A helical minibinder against an archaeal Nmd3 N-terminal domain-containing protein

The starting design was a 93-residue minibinder that laid two helices against the strands and loops of an archaeal Nmd3 N-terminal domain-containing protein. No experiments informed this account; all structures and binding effects were predicted by computation.

Target sequence: MVRSLVGKHNKYFEGILQLRNPNQKVVDFVNNDLKNGNIAVSKAEEVKNGVDYYLSDNDYTLALSKRLQQKFGGEVKISSTLHTKIRGKDAYRVTALFRLPSFSKGDLVDYGGDEFIVKAMGKDIVLIGHGKNTKKHHLRYREMSQIKKIDRENVED

Starting binder sequence: NESIDEEIRRFLRYMKEQYKQLVRELDEDGPDMDEDDLDFILMQAKNALEDLIEFLIENREYMTEENFKIAMEIIELYMELIEKIKRMIRRKQ

A model of the two together, with the target as the first chain:
Amino acid sequence: MVRSLVGKHNKYFEGILQLRNPNQKVVDFVNNDLKNGNIAVSKAEEVKNGVDYYLSDNDYTLALSKRLQQKFGGEVKISSTLHTKIRGKDAYRVTALFRLPSFSKGDLVDYGGDEFIVKAMGKDIVLIGHGKNTKKHHLRYREMSQIKKIDRENVED
Amino acid sequence: NESIDEEIRRFLRYMKEQYKQLVRELDEDGPDMDEDDLDFILMQAKNALEDLIEFLIENREYMTEENFKIAMEIIELYMELIEKIKRMIRRKQ
């Protein structure tokens, strides 16, 4: 009769993964990761800037957010809230935000009014100066909003 | 070892402290938050409210009238916070 509780478990979730500014590669990675992990997804909801996944396992949600950062680079925010039952063990629901940068390795970017090339996107963001600029920066992903991609088009006349 | 009444009061204190932390974060960092940052906070507030409501429904029979009143007050605080965050998101759009 435990199976008679399926209705409650159909909407059950312990974690929410918020993808923001994703590209198709990120979405494909998440969908493949979920399939391989046999993780129940009670809801996947498109929002203005991305997708919210409601997942059955909070540890998995946390781990997936870290794998996303390792694979693609980007900002991760983690928060948890207490979910408890009287005379039971405490449990936590996890919300993990993964935000993909608007730039990629090799892009020309503006940072602090100077131009840089994105040299690497590993544990942090490595910027190297472009043109006469000789500066080099290591930036945390939480600082990535300070980096603006420069899109230069050739105008042919 | 903890009485039911003590467990209920501990949970309510936790939920109120969570509320206070969210308000502090919003007050201190809110002006610099974009829509996605605000949505992250909104999700936390919604999850907390849902957990509190589930807790109330499951445990009403064990609650004193005082604890029930406290629970309802915290629910109202979370509802107001959620509406505040939604308004902040609208201003970013």

The binder's second helix crossed the target's strands, with Phe40 and Met43 resting on either side of target Thr95. Acidic binder residues flanked this pair, facing target Arg20, Lys48, Lys77 and Arg99 at one end and target His83 and Arg93 at the other. On the first helix, Ile4, Ile8, Phe11 and Tyr14 lay along target Leu82, Thr84 and Ile86. Each candidate carried one change to the parent sequence, meaning the best binder up to that point.

The first candidate, p.Glu54Ala, left predicted binding essentially unchanged. Glu54, on the second helix, had formed a salt bridge with target Arg93, whereas alanine made no lasting contact. Binder Tyr14 meanwhile gained a contact with target Thr81. The bridge appeared dispensable, and the starting design remained the parent sequence.

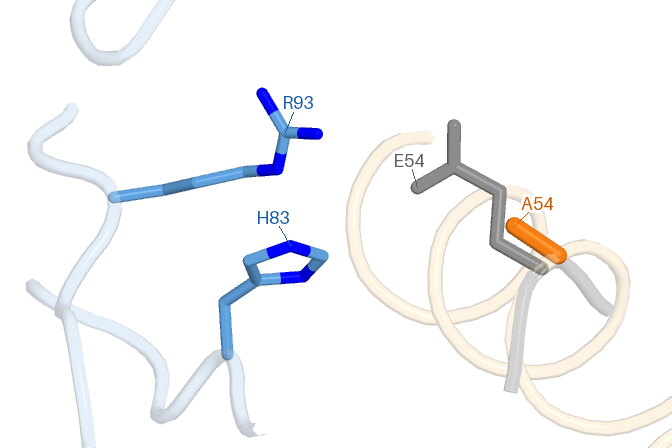
The p.Glu54Ala change, with the old side chain in gray, the new one in orange, and target His83 and Arg93 in blue. Only one of the repeated predictions is pictured each time, with dashes for its possible hydrogen bonds; the description keeps to bonds found in a majority of the models.

With p.Met43Ser, predicted binding was reduced. Methionine had reached from the second helix to lie against Ile16 and Thr95 on the target's strands. Serine gave up that packing and hydrogen-bonded to target Gln18 instead. A small polar group was probably poor compensation for the lost nonpolar surface, and methionine was retained.

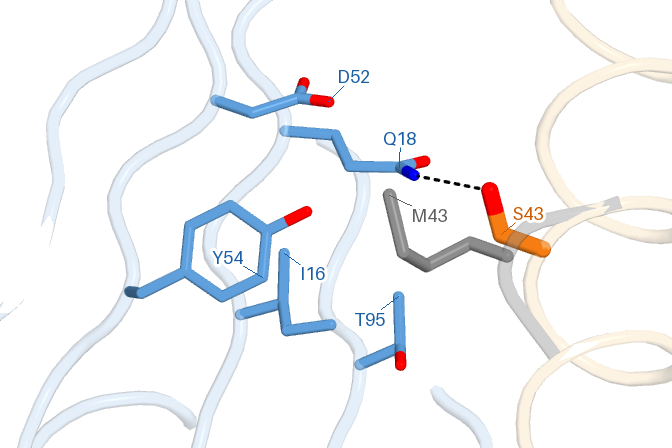
The p.Met43Ser change among target Ile16, Gln18, Asp52, Tyr54 and Thr95.

Predicted binding stayed about the same with p.Glu54Asp, which was not adopted. Aspartate kept the negative charge but, being a methylene group shorter, no longer held target Arg93. As with alanine, losing this salt bridge seemed to cost little.

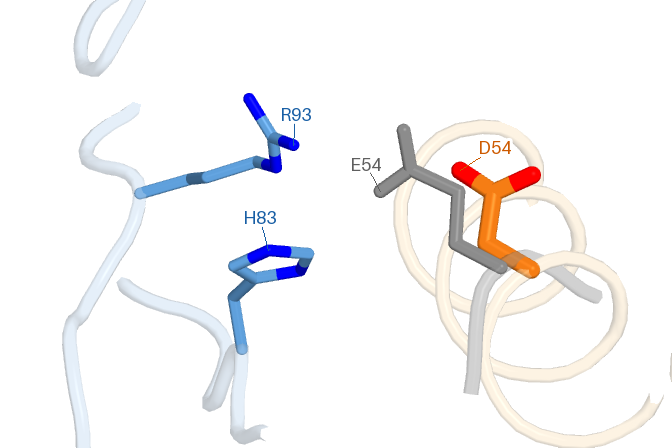
The p.Glu54Asp change beside target His83 and Arg93.

The p.Asp51Ala candidate greatly improved predicted binding and became the parent sequence. Asp51, on the second helix, had touched and hydrogen-bonded to target His83 while pairing with target Arg93. Alanine kept only the packing against the histidine, which acquired a hydrogen bond from binder Glu54. A carboxylate must shed water to enter an interface, and this one also sat near binder Glu50 and Glu54. Its polar bonds may not have repaid the costs of dehydration and charge crowding, both of which a methyl group avoids.

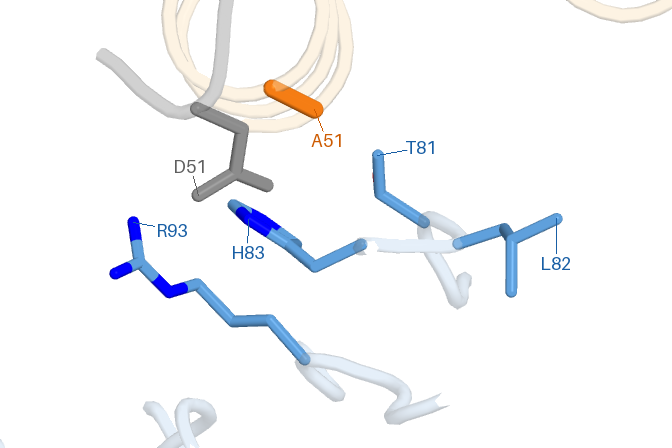
The p.Asp51Ala change with target Thr81, Leu82, His83 and Arg93.

Near the start of the second helix, p.Glu35Gln made no appreciable difference to predicted binding and was set aside. The salt bridge to target Lys48 dwindled to a glancing contact. Binder Asp36 also lost its packing against target Asn49, while binder Asp39 lost both its hydrogen bond to target Gln18 and its unfavorable proximity to target Asp52. These effects may have partly cancelled.

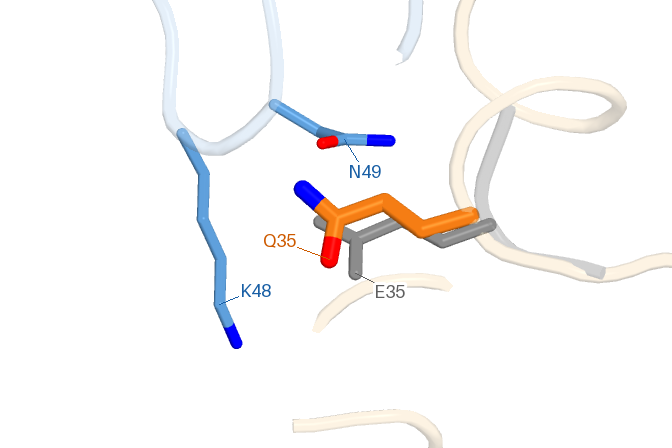
The p.Glu35Gln change near target Lys48 and Asn49.

For p.Asp37Glu, predicted binding was unchanged, and the parent sequence stood. The longer acid on the second helix preserved the salt bridges to target Lys77 and Arg99 and remained near the like charge of target Glu75. The balance of attraction and repulsion was apparently much as before.

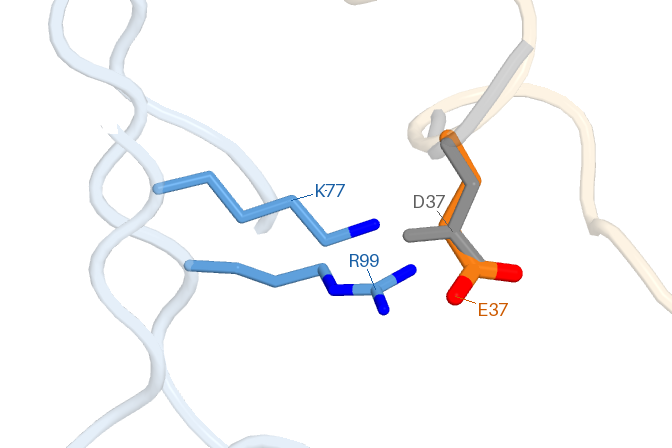
The p.Asp37Glu change facing target Lys77 and Arg99.

On the first helix, p.Met15His improved predicted binding. Methionine had made no persistent contact, but histidine hydrogen-bonded to the backbone of target Leu82. Elsewhere, binder Arg10 gained a salt bridge with target Asp90, and binder Tyr14 settled against target Tyr92. The imidazole ring plausibly satisfied an exposed backbone group on the strand and helped seat the helix. This change was carried forward alongside Ala51.

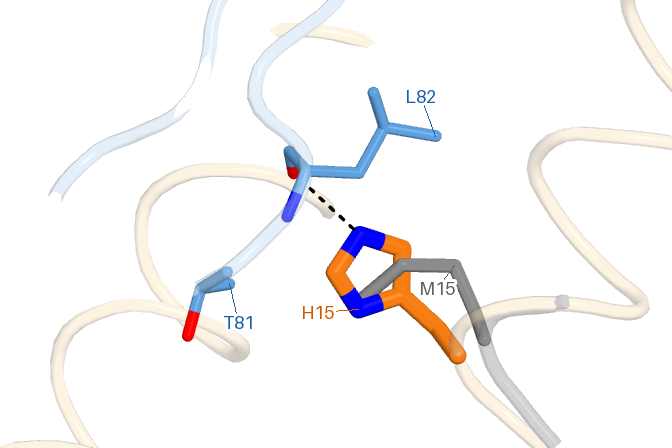
The p.Met15His change next to target Thr81 and Leu82.

The p.Asp39Ser candidate roughly matched the new parent sequence in predicted binding and was not kept. Asp39, on the second helix, had bonded to target Gln18 and paired with target Arg20, but lay close to target Asp52. Serine hydrogen-bonded to Arg20 and had a backbone hydrogen bond with Gln18. Relief from repulsion may have offset the lost ion pair.

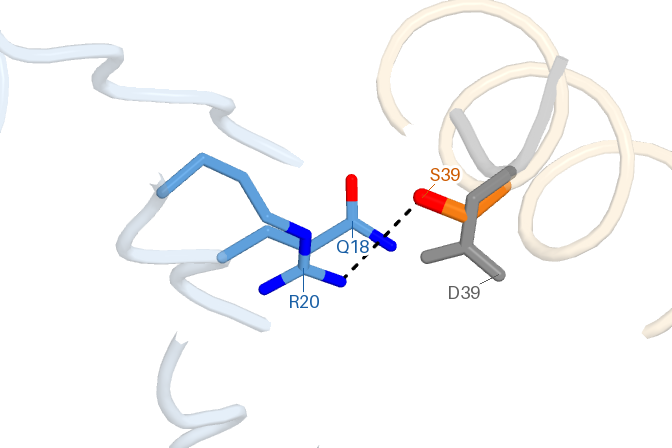
The p.Asp39Ser change with target Gln18 and Arg20.

At the far end of the second helix, p.Tyr62Leu left predicted binding unchanged. Tyrosine had rested on target Ile86 in the parent sequence, whereas leucine only grazed target Arg87, and binder Phe55 lost contact with target Thr84. This peripheral packing seemed to contribute little. Tyrosine stayed in place.

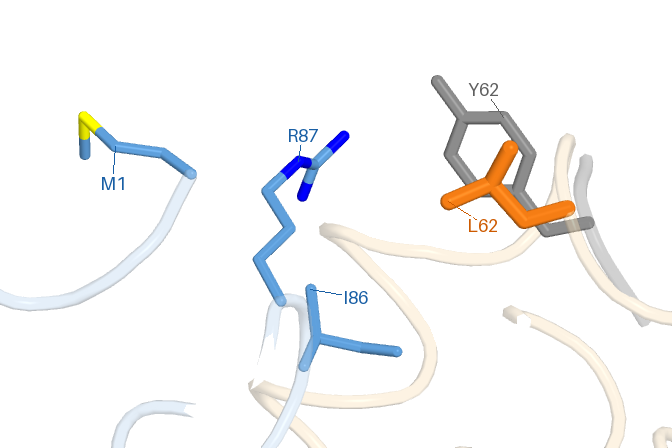
The p.Tyr62Leu change near target Met1, Ile86 and Arg87.

Introducing p.Ile4Asp had no clear effect on predicted binding, so it was not taken forward. Aspartate, near the beginning of the first helix, maintained the contact with target Ile86 and added a salt bridge to target Arg87. Water competes strongly for charges on a loop, which could explain why the new pair brought no advantage.

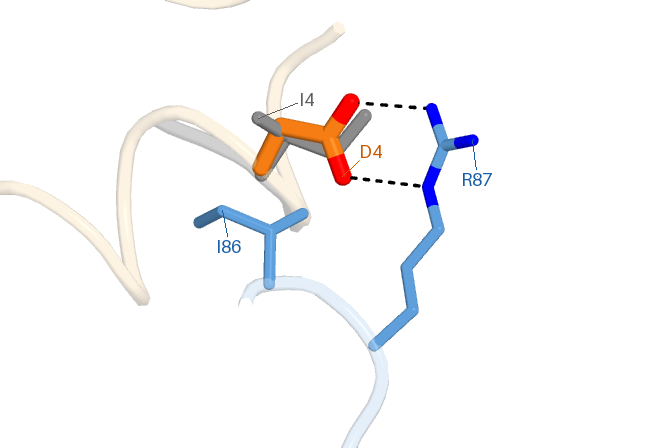
The p.Ile4Asp change beside target Ile86 and Arg87.

Predicted binding was unaltered by p.Glu58Gln, and glutamate was retained. Neither side chain engaged the target consistently from this site on the second helix. The hydrogen bond between binder Glu54 and target His83 disappeared, however, suggesting that it had not been the main source of the benefit from Ala51.

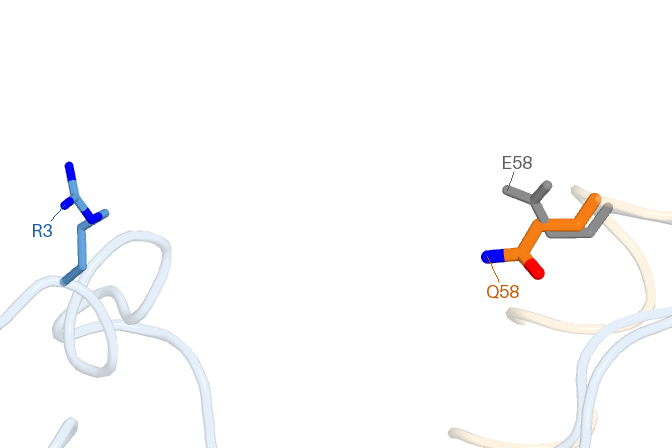
The p.Glu58Gln change shown with target Arg3.

One residue along, p.Asn59Gln gave about the same predicted binding as the parent sequence and did not replace it. Asparagine had leaned on target Ile86, while the longer glutamine found no stable partner. Other binder residues also covered Ile86, perhaps making this contact redundant.

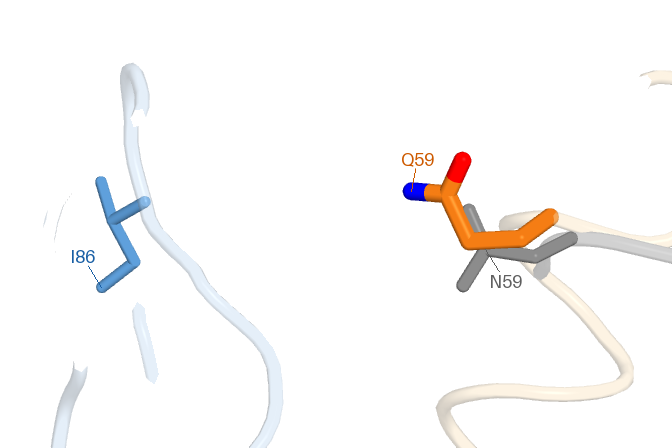
The p.Asn59Gln change near target Ile86.

With p.Asp37Ser, predicted binding was effectively unchanged. Serine exchanged the salt bridges to target Lys77 and Arg99 for a hydrogen bond to Lys77, and removed the charge near target Glu75. Neighboring binder Asp36 took up the pairing with Arg99, while binder Phe55 slipped away from target Thr84. The clustered acids seemed able to cover for one another. The change was not retained.

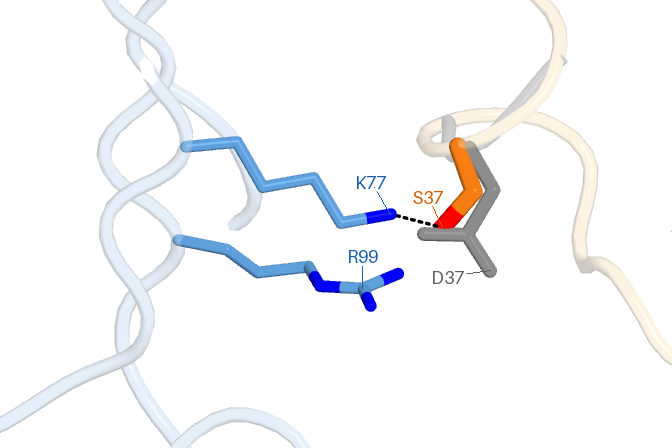
The p.Asp37Ser change facing target Lys77 and Arg99.

The p.Tyr62Trp change neither improved nor reduced predicted binding and was dropped. Despite its larger ring system, tryptophan only brushed target Ile86, against which tyrosine had packed. Together with the leucine result, this suggested that a close fit here was optional.

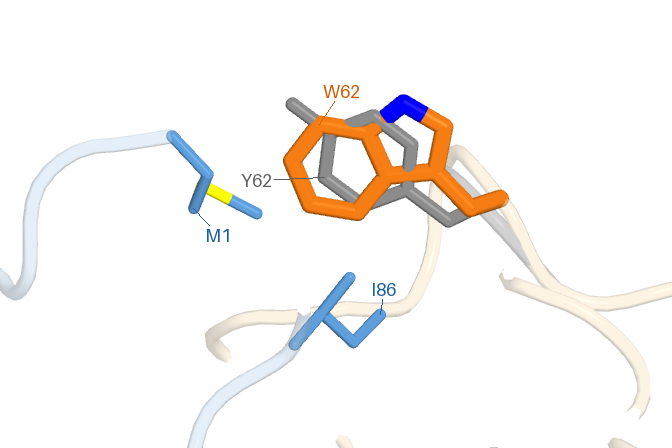
The p.Tyr62Trp change with target Met1 and Ile86.

Predicted binding held level with p.Asp39Ala, leaving the parent sequence as it was. Alanine made only marginal contact with target Gln18 and Arg20, giving up the hydrogen bond and salt bridge along with the repulsion from target Asp52. Even the hydroxyl of the earlier serine therefore appeared unnecessary.

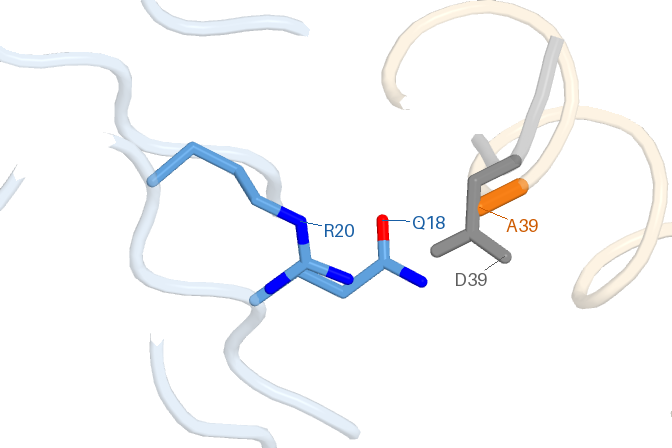
The p.Asp39Ala change beside target Gln18 and Arg20.

The p.Phe11Ala candidate showed reduced predicted binding and was discarded. The phenyl ring had spanned target Leu82 and Thr84, but alanine reached only Thr84. Along the same helix, binder Ile8, Arg10 and Tyr14 lost their respective contacts with target Ile86, Asp90 and Tyr92, although binder Glu7 gained packing against target Arg87. The ring probably both buried nonpolar surface and positioned the first helix.

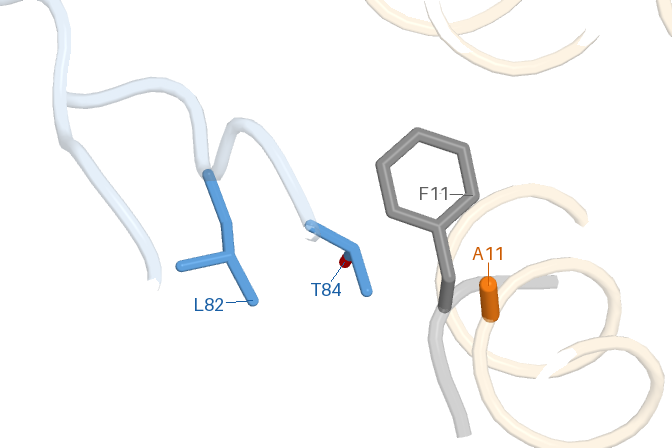
The p.Phe11Ala change against target Leu82 and Thr84.

A charge reversal, p.Arg10Glu, left predicted binding much the same and was not adopted. Arginine had paired with target Asp90; glutamate instead lay against target Lys85 and formed a salt bridge there. Binder Phe11 gained contact with target His83, while binder Ile4 and Ile8 parted from target Ile86, and binder Phe55 from target Thr84. The loop offered a partner for either charge, which may account for the tolerance.

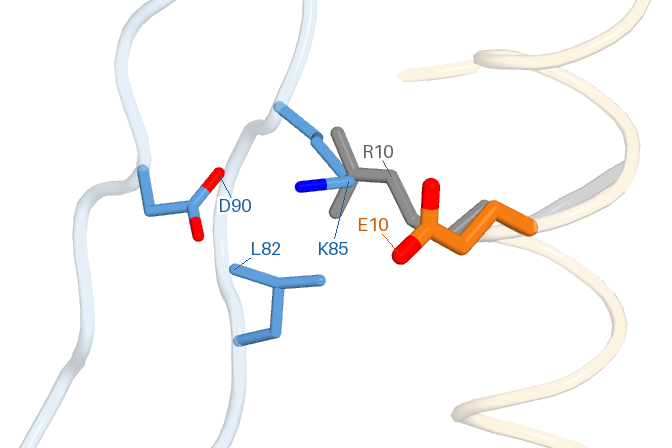
The p.Arg10Glu change among target Leu82, Lys85 and Asp90.

For p.Asp39Asn, predicted binding was unchanged, and aspartate was kept. The neutral amide made only a faint contact with target Gln18, with neither the attraction to target Arg20 nor the repulsion from target Asp52. As with serine and alanine, removing opposing interactions together seemed to have little net effect.

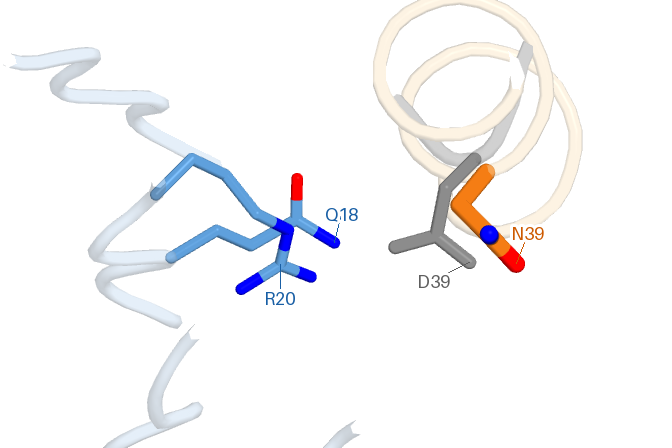
The p.Asp39Asn change near target Gln18 and Arg20.

The best design overall combined p.Asp51Ala and p.Met15His. Its predicted binding was greatly improved over that of the starting design, and its interface was modelled with confidence.

Final binder sequence: NESIDEEIRRFLRYHKEQYKQLVRELDEDGPDMDEDDLDFILMQAKNALEALIEFLIENREYMTEENFKIAMEIIELYMELIEKIKRMIRRKQ

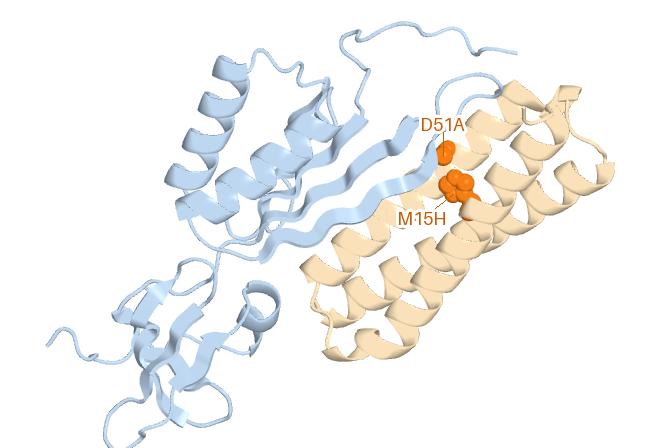
The whole final complex, with the target in pale blue, the binder in pale orange, and the side chains of binder His15 and Ala51 as orange spheres.

For this target, the predictions favored substantial nonpolar side chains on both binder helices: Phe11 over target Leu82 and Thr84, and Met43 over target Ile16 and Thr95. They favored a small, uncharged residue at position 51 against target His83, and a side chain at position 15 able to hydrogen-bond to the backbone of target Leu82, although only alanine and histidine, respectively, were tried as replacements. Binder Phe40 and Tyr14 also made broad contact with the strands, but their importance was not tested.

The predictions argued against shrinking the side chains at positions 11 and 43 or keeping aspartate at position 51. Binder positions 4, 10, 35, 37, 39, 54, 58, 59 and 62 tolerated the individual changes tried without benefiting from them. Salt bridges alone were a poor guide to predicted binding, which was best served by preserving the nonpolar anchors, satisfying the target's backbone and keeping charge out of the close contact at position 51.